Researcher: What surface does this 94-residue minibinder cover? Its target is a bacterial Toll/interleukin-1 receptor domain-containing protein.

The target sequence is MSRPIEIFISYAHVNAAWFGKLSPLLRFREKTRLAHVWHDQKLEAGDRWDPEIRKALDTMDVFVCLVSYEFLASGYIMDVELKKALEREAAGEVQIVPIILYEVNMKVECPELFPFNPLPAWGKCWRDFEKDGGEYQDAHKPIRDGLRQAIEKAKARTP

The starting binder is KKKKKYNSIQISRIRKLYRKRKRKGKGNLFDFIRLVFTAEAYLDEDDYDYDKKELRFIIKALRAYQRDLKKMKLSSSFKLRYKRIESDLDRLLD

Predicted starting complex, target first:
Amino acid sequence: MSRPIEIFISYAHVNAAWFGKLSPLLRFREKTRLAHVWHDQKLEAGDRWDPEIRKALDTMDVFVCLVSYEFLASGYIMDVELKKALEREAAGEVQIVPIILYEVNMKVECPELFPFNPLPAWGKCWRDFEKDGGEYQDAHKPIRDGLRQAIEKAKARTP
Amino acid sequence: KKKKKYNSIQISRIRKLYRKRKRKGKGNLFDFIRLVFTAEAYLDEDDYDYDKKELRFIIKALRAYQRDLKKMKLSSSFKLRYKRIESDLDRLLD
Repeated sequence: MSRPIEIFISYAHVNAAWFGKLSPLLRFREKTRLAHVWHDQKLEAGDRWDPEIRKALDTMDVFVCLVSYEFLASGYIMDVELKKALEREAAGEVQIVPIILYEVNMKVECPELFPFNPLPAWGKCWRDFEKDGGEYQDAHKPIRDGLRQAIEKAKARTP
Repeated sequence: KKKKKYNSIQISRIRKLYRKRKRKGKGNLFDFIRLVFTAEAYLDEDDYDYDKKELRFIIKALRAYQRDLKKMKLSSSFKLRYKRIESDLDRLLD
């Protein structure tokens, strides 16, 4: 019996509405277990690392981040959550999935995420897909497809 | 120049990582990952005339961190990534 795919979702508190839009897209046929963390407050010291967050970071299969300038400005996200995700991705243990909420200059603001294929697509952000049904009629499909792909890669790693 | 603005940010980050390694006596895995990805961002510039002095410094920094991290297990996919960066740097120096 295979264990659930563990998905860690990282986002800034001000983007909680975006997590609400993402959450229904995570209903896959595979059993999944979500851990999610939001940060609006500056954490002053690493001594306040939550043991439950540490455990979730140690066991996650997929790291999803909702990227905005507020996300990138969080020292706790960058120095704790993303650090762990990057170390485990470099070891081949985790899939990293950036979902770009608003236009950001990733090369300048976060080169650590630049190498990963973003959702909904290169050069696009979710906000623009949500405008009036313009050029990109359904942002949900590319985001759901990208998340499914990451889950499939995680399944291939875990027998 | 406006193009130089972005690459000077990346090279400044690479210099900081190299100095941090020297101060600490040894590089760590997170800083190596940041170095690799910052170098990738530096090289992803369409119309930029790369400064050969900067290219040589990036190679120096990459090699220094790799020496510190010989014993760490990295996925073959990650190893391929930084080897591609080294190959690109070598080509640009020719």

Modeller: It covers a helical stretch of the target around L86, E87 and A90, and a neighbouring stretch of helix and loop from N105 to F116, where nonpolar side chains lie among charged ones. Every structure and binding outcome here is computed, not measured.

Researcher: I need a binder at least as good as the start. Does the candidate with F30E and R34K clear that bar?

Modeller: No, it is predicted to fall far short. In binder helix 2, F30 rests against target K83 and E87, and R34 forms a salt bridge with target E112. The candidate has no reliable placement. A glutamate near E87 may be repelled, though either replacement could be responsible.

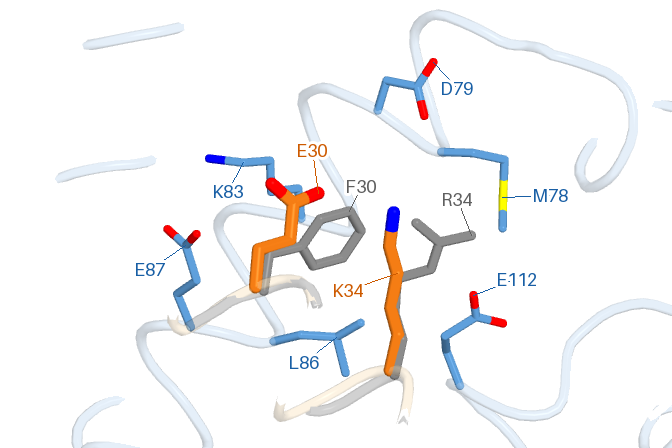
F30E and R34K overlaid on the earlier pose near target K83, E87 and E112, with old side chains gray, new ones orange and target residues blue. Each close-up shows one of several predicted models, with close polar atoms joined by dashes; the description keeps to bonds found in a majority of the models.

Researcher: Do F37L and A41Q make it a better binder?

Modeller: No, a far worse one in the prediction, with no dependable pose. Also in helix 2, F37 touches target L86, E112, P115 and F116, and A41 meets target K107. Leucine may underfill the ring's space, while glutamine may crowd alanine's.

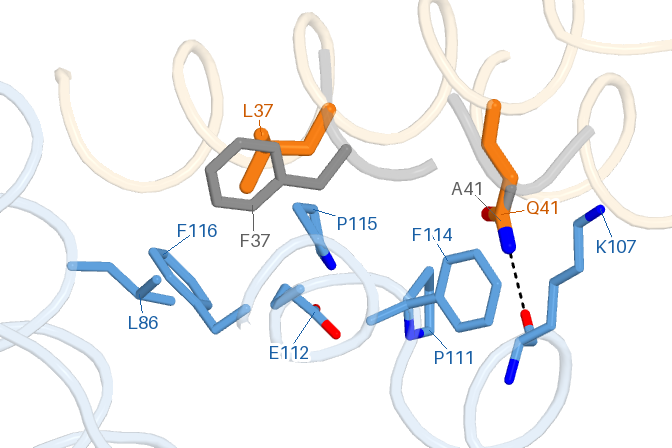
F37L and A41Q with target L86, K107, E112, P115 and F116.

Researcher: Would it bind better or worse after Y6E and L74V?

Modeller: Better, by prediction, so this becomes the working design. In helix 1, E6 keeps tyrosine's hydrogen bond to target N105 and its contact with V108. Binder loop residue 74 still touches target A90, while binder L29 loses target E87. These contacts don't explain the gain, though a negative charge may suit nearby target K107.

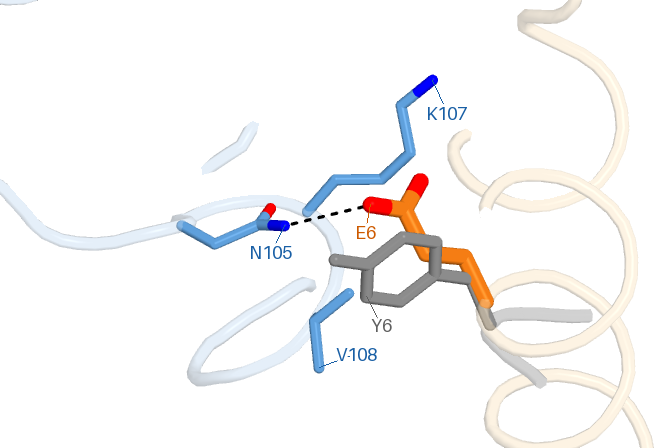
Y6E with target N105, K107 and V108.

Researcher: Does a candidate with R13F and A41Q at least match the working design?

Modeller: No, it is expected to be far weaker, and its placement is uncertain. Binder R13, in helix 1, hydrogen-bonds to the backbone of target V108 and lies against P111. Phenylalanine cannot supply that bond, and glutamine may be too large where A41 meets target K107 and F114.

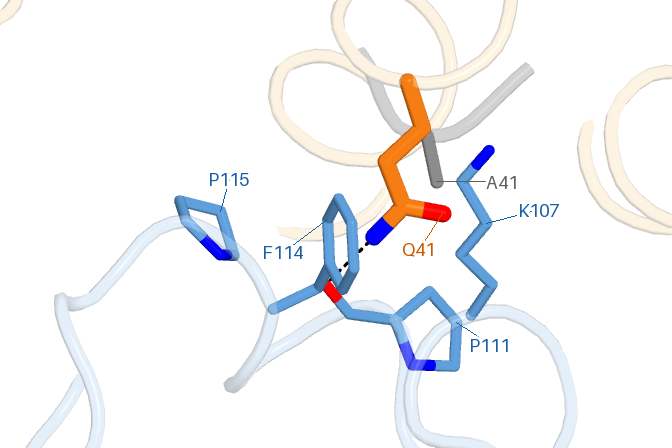
A41Q with target K107, P111, F114 and P115.

Researcher: Do D44G and F78L improve the binder?

Modeller: No, modelled binding is far worse, with no clear pose. Binder D44, in helix 2, makes a salt bridge and a backbone hydrogen bond with target K107 and touches F114. F78, in binder helix 4, covers target A90. Glycine removes the charge and may loosen the helix, and leucine may cover less.

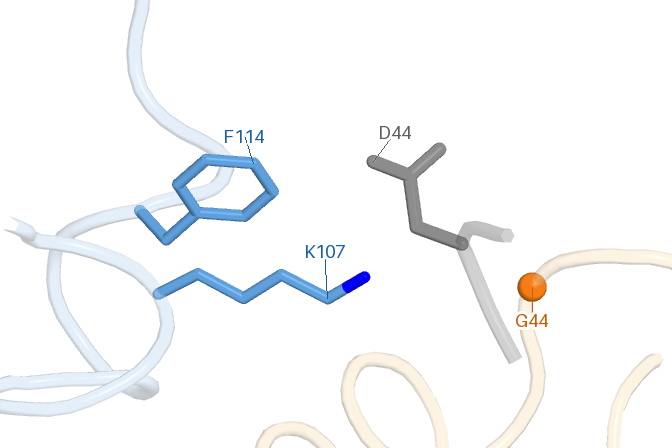
D44G with target K107 and F114.

Researcher: Is binding better or worse with F30L and F78E?

Modeller: Far worse, the prediction suggests, and the new contacts cannot be trusted. The binder gives up the rings lying against target K83, E87 and A90. Leucine may reach less far, and a carboxylate is probably a poor partner for A90's methyl group.

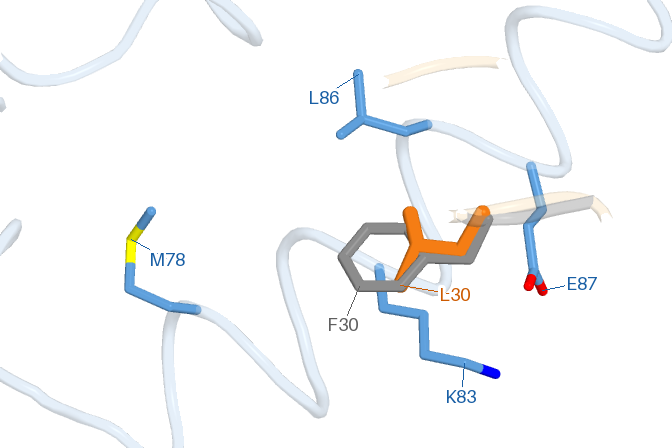
F30L overlaid on the earlier pose near target M78, K83, L86 and E87.

Researcher: Does the candidate with R34F and R81V hold the working design's level?

Modeller: No, it is computed to fall far below, without a convincing pose. Phenylalanine cannot keep R34's salt bridge to target E112. Binder R81, in helix 4, only grazes target P115, so I suspect the lost bridge, though neither replacement is isolated.

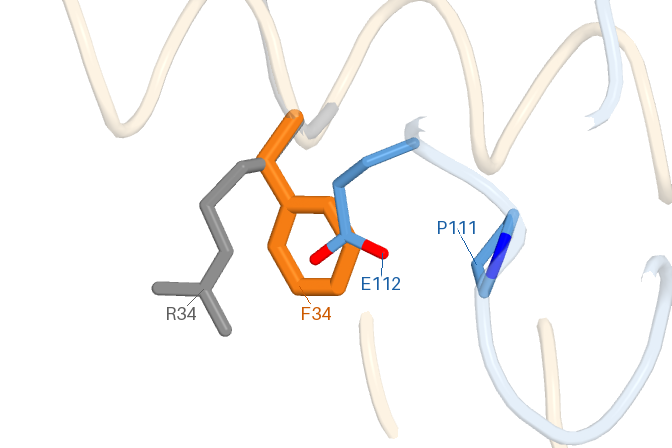
R34F overlaid on the earlier pose near target P111 and E112.

Researcher: Do E6Y and F37Y make a better binder?

Modeller: No, predicted binding is about the same, so neither is kept. Binder Y6 retains the contacts with target N105 and V108. Y37 preserves phenylalanine's packing and adds a hydrogen bond to target E89. Binder I9 gains target V108, while binder A41 loses target K107. The extra hydroxyl seems tolerated, though the replacements could offset each other.

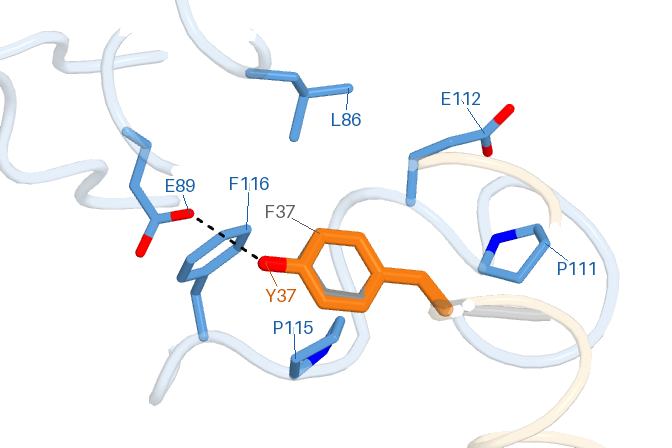
F37Y with target L86, E89, E112, P115 and F116.

Researcher: Would E6V with F78Y strengthen or weaken binding?

Modeller: Weaken it, according to the prediction. V6 touches target K107 but gives up the hydrogen bond to N105 and the contact with V108. Binder Y78 still covers target A90, and binder D44 adds packing against K107. The lost bond is a plausible cause, but the new hydroxyl could also cost something.

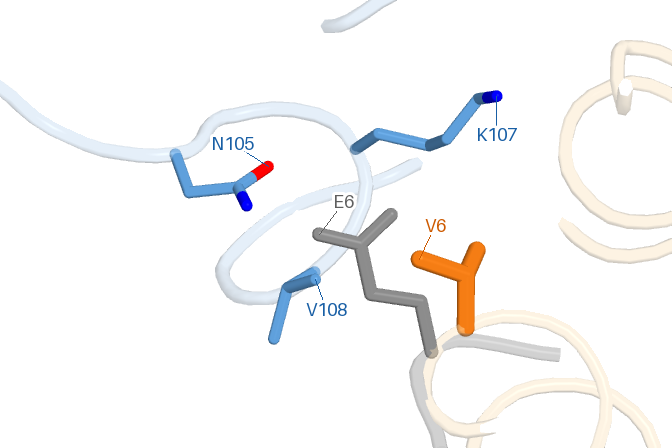
E6V with target N105, K107 and V108.

Researcher: Is a candidate with R13D and R81Y at least as good as the working design?

Modeller: No, it is predicted to be far poorer, with no settled placement. Aspartate cannot donate R13's hydrogen bond to the target V108 backbone, and target E109 may repel it. Tyrosine replaces an arginine that only brushes target P115, and its share is unclear.

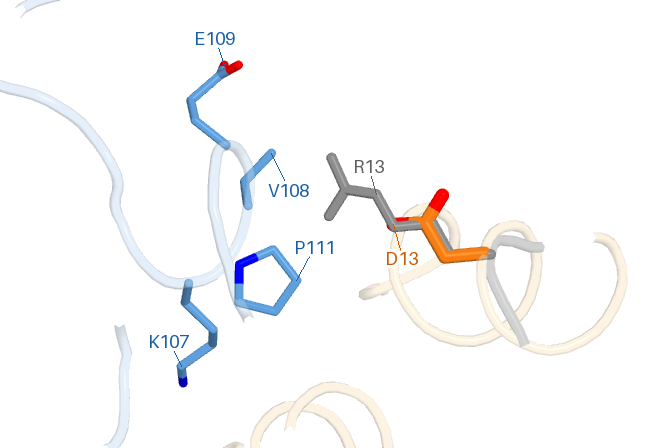
R13D overlaid on the earlier pose near target V108, E109 and P111.

Researcher: Do Q10L and E40L improve binding?

Modeller: Yes, they are predicted to, and both join the working design. In helix 1, L10 trades glutamine's hydrogen bond to the target K107 backbone for packing against K107 and P111. In helix 2, L40 keeps glutamate's contact with target P115. Leucine plausibly suits these nonpolar proline rings.

Elsewhere, binder R81 gains a salt bridge to target E89. The improvement comes although target K107 loses its packing with binder A41, backbone bond with D44 and salt bridge with E45, and now has the binder's like-charged K3 nearby.

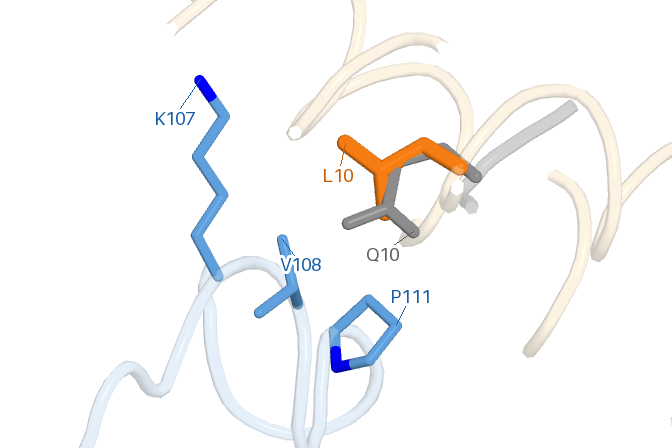
Q10L with target K107, V108 and P111.

Researcher: Would it bind better or worse after I33T and A41G?

Modeller: Far worse, as modelled, and no reliable pose emerges. In binder helix 2, I33 lies across target L86, E87 and A90, and A41 touches target F114. Both replacements remove nonpolar surface and may destabilize the helix.

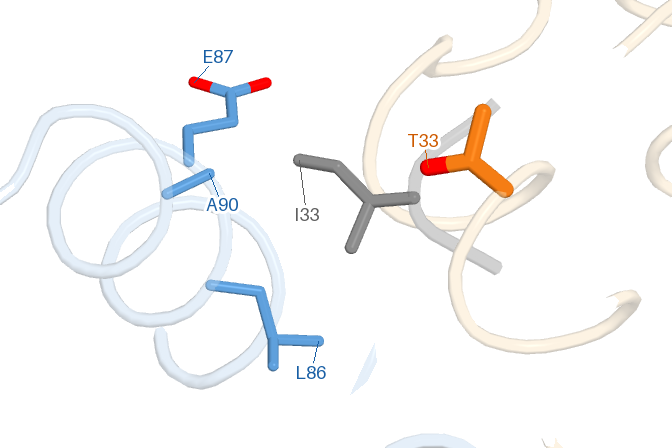
I33T with target L86, E87 and A90.

Researcher: Does the candidate with F37H and S76D clear the working design's bar?

Modeller: Yes, it is predicted to surpass it, and both are carried forward. H37 loses target L86 but stays against E112, P115 and F116, adding a hydrogen bond to the E112 backbone. Binder L40 shifts from target P115 to F114, while binder R81 and F30 gain packing against target P115 and E87, respectively. Position 76, in binder helix 4, has no steady target contact before or after. Histidine's bond may explain the gain, but aspartate could help by stabilizing the start of its helix.

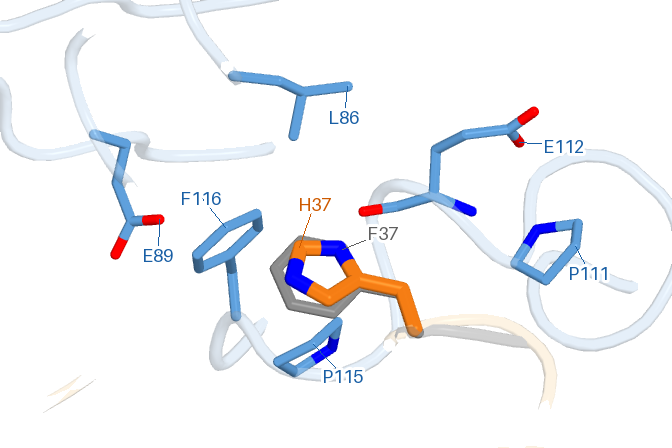
F37H with target L86, E112, P115 and F116.

Researcher: Do E6F and S75N make this a better binder?

Modeller: No, a far worse one by computation, with its pose unresolved. Phenylalanine cannot keep E6's hydrogen bond to target N105 or the salt bridge it now makes with K107. Binder loop residue S75 hydrogen-bonds to the target A90 backbone through its own backbone and its hydroxyl, a close fit that asparagine may disturb.

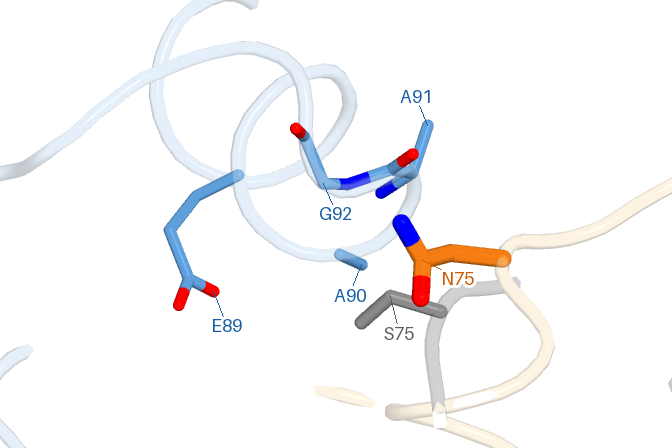
S75N overlaid on the earlier pose near target E89, A90, A91 and G92.

Researcher: Is binding stronger or weaker with I9W and K73Y?

Modeller: Far weaker is the expectation, and the candidate cannot be placed reliably. I9, in binder helix 1, rests against target V108, where tryptophan may be too bulky. Binder loop residue K73 only skims target A91, so its contacts explain little.

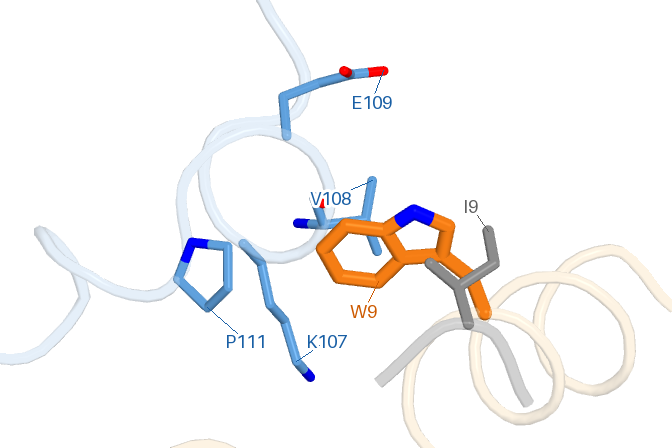
I9W overlaid on the earlier pose near target K107, V108, E109 and P111.

Researcher: Does a candidate with F30K and S75A measure up to the working design?

Modeller: No, its predicted binding falls far short, with no trustworthy pose. Alanine lacks the hydroxyl that bonds to target A90. Lysine could in principle pair with target E87, but it removes F30's ring and may be repelled by target K83.

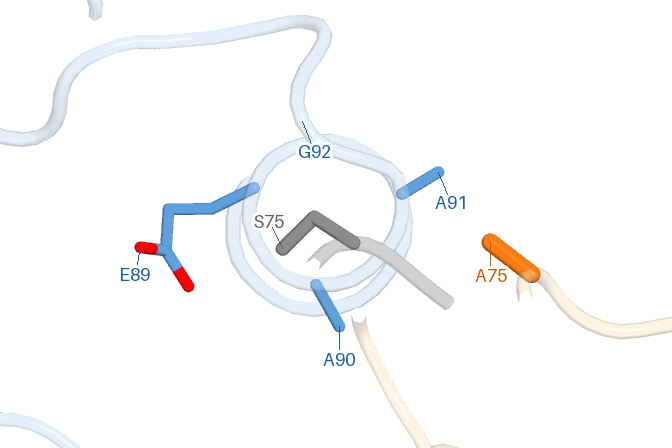
S75A overlaid on the earlier pose near target E89, A90, A91 and G92.

Researcher: Which design is best overall?

Modeller: The one carrying Y6E, Q10L, F37H, E40L, L74V and S76D. It is predicted to bind far better than the start, with a confidently modelled interface.

Its sequence is KKKKKENSILISRIRKLYRKRKRKGKGNLFDFIRLVHTALAYLDEDDYDYDKKELRFIIKALRAYQRDLKKMKVSDSFKLRYKRIESDLDRLLD

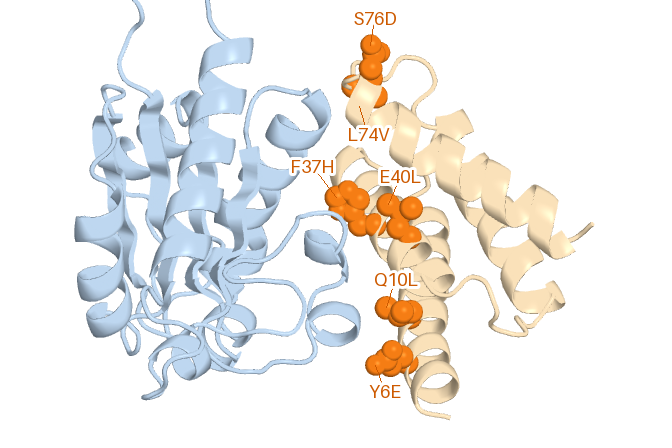
The final complex, with the target pale blue, the binder pale orange and side chains that differ from the start as orange spheres.

Researcher: What does this target want from a binder?

Modeller: Replacements come in pairs, so individual preferences are inferences. In binder helix 1, the predictions favor glutamate at 6 for target N105 and K107, moderate nonpolar side chains at 9 and 10 for V108 and P111, and arginine at 13 for the V108 backbone.

In helix 2, they favor F30 and I33 against the target helix bearing E87, and a ring at 37 against target P115 and F116, with histidine in the best design. Binder L40 and a small A41 meet target F114, while binder R34 and D44 pair with target E112 and K107. Further along, binder V74, S75 and F78 gather around target A90, and binder R81 pairs with target E89.

The predictions argue against charge at binder positions 30 or 78, extra bulk at 9 or 41, glycine in helix 2, and losing the polar contacts of R13, R34, D44 or S75.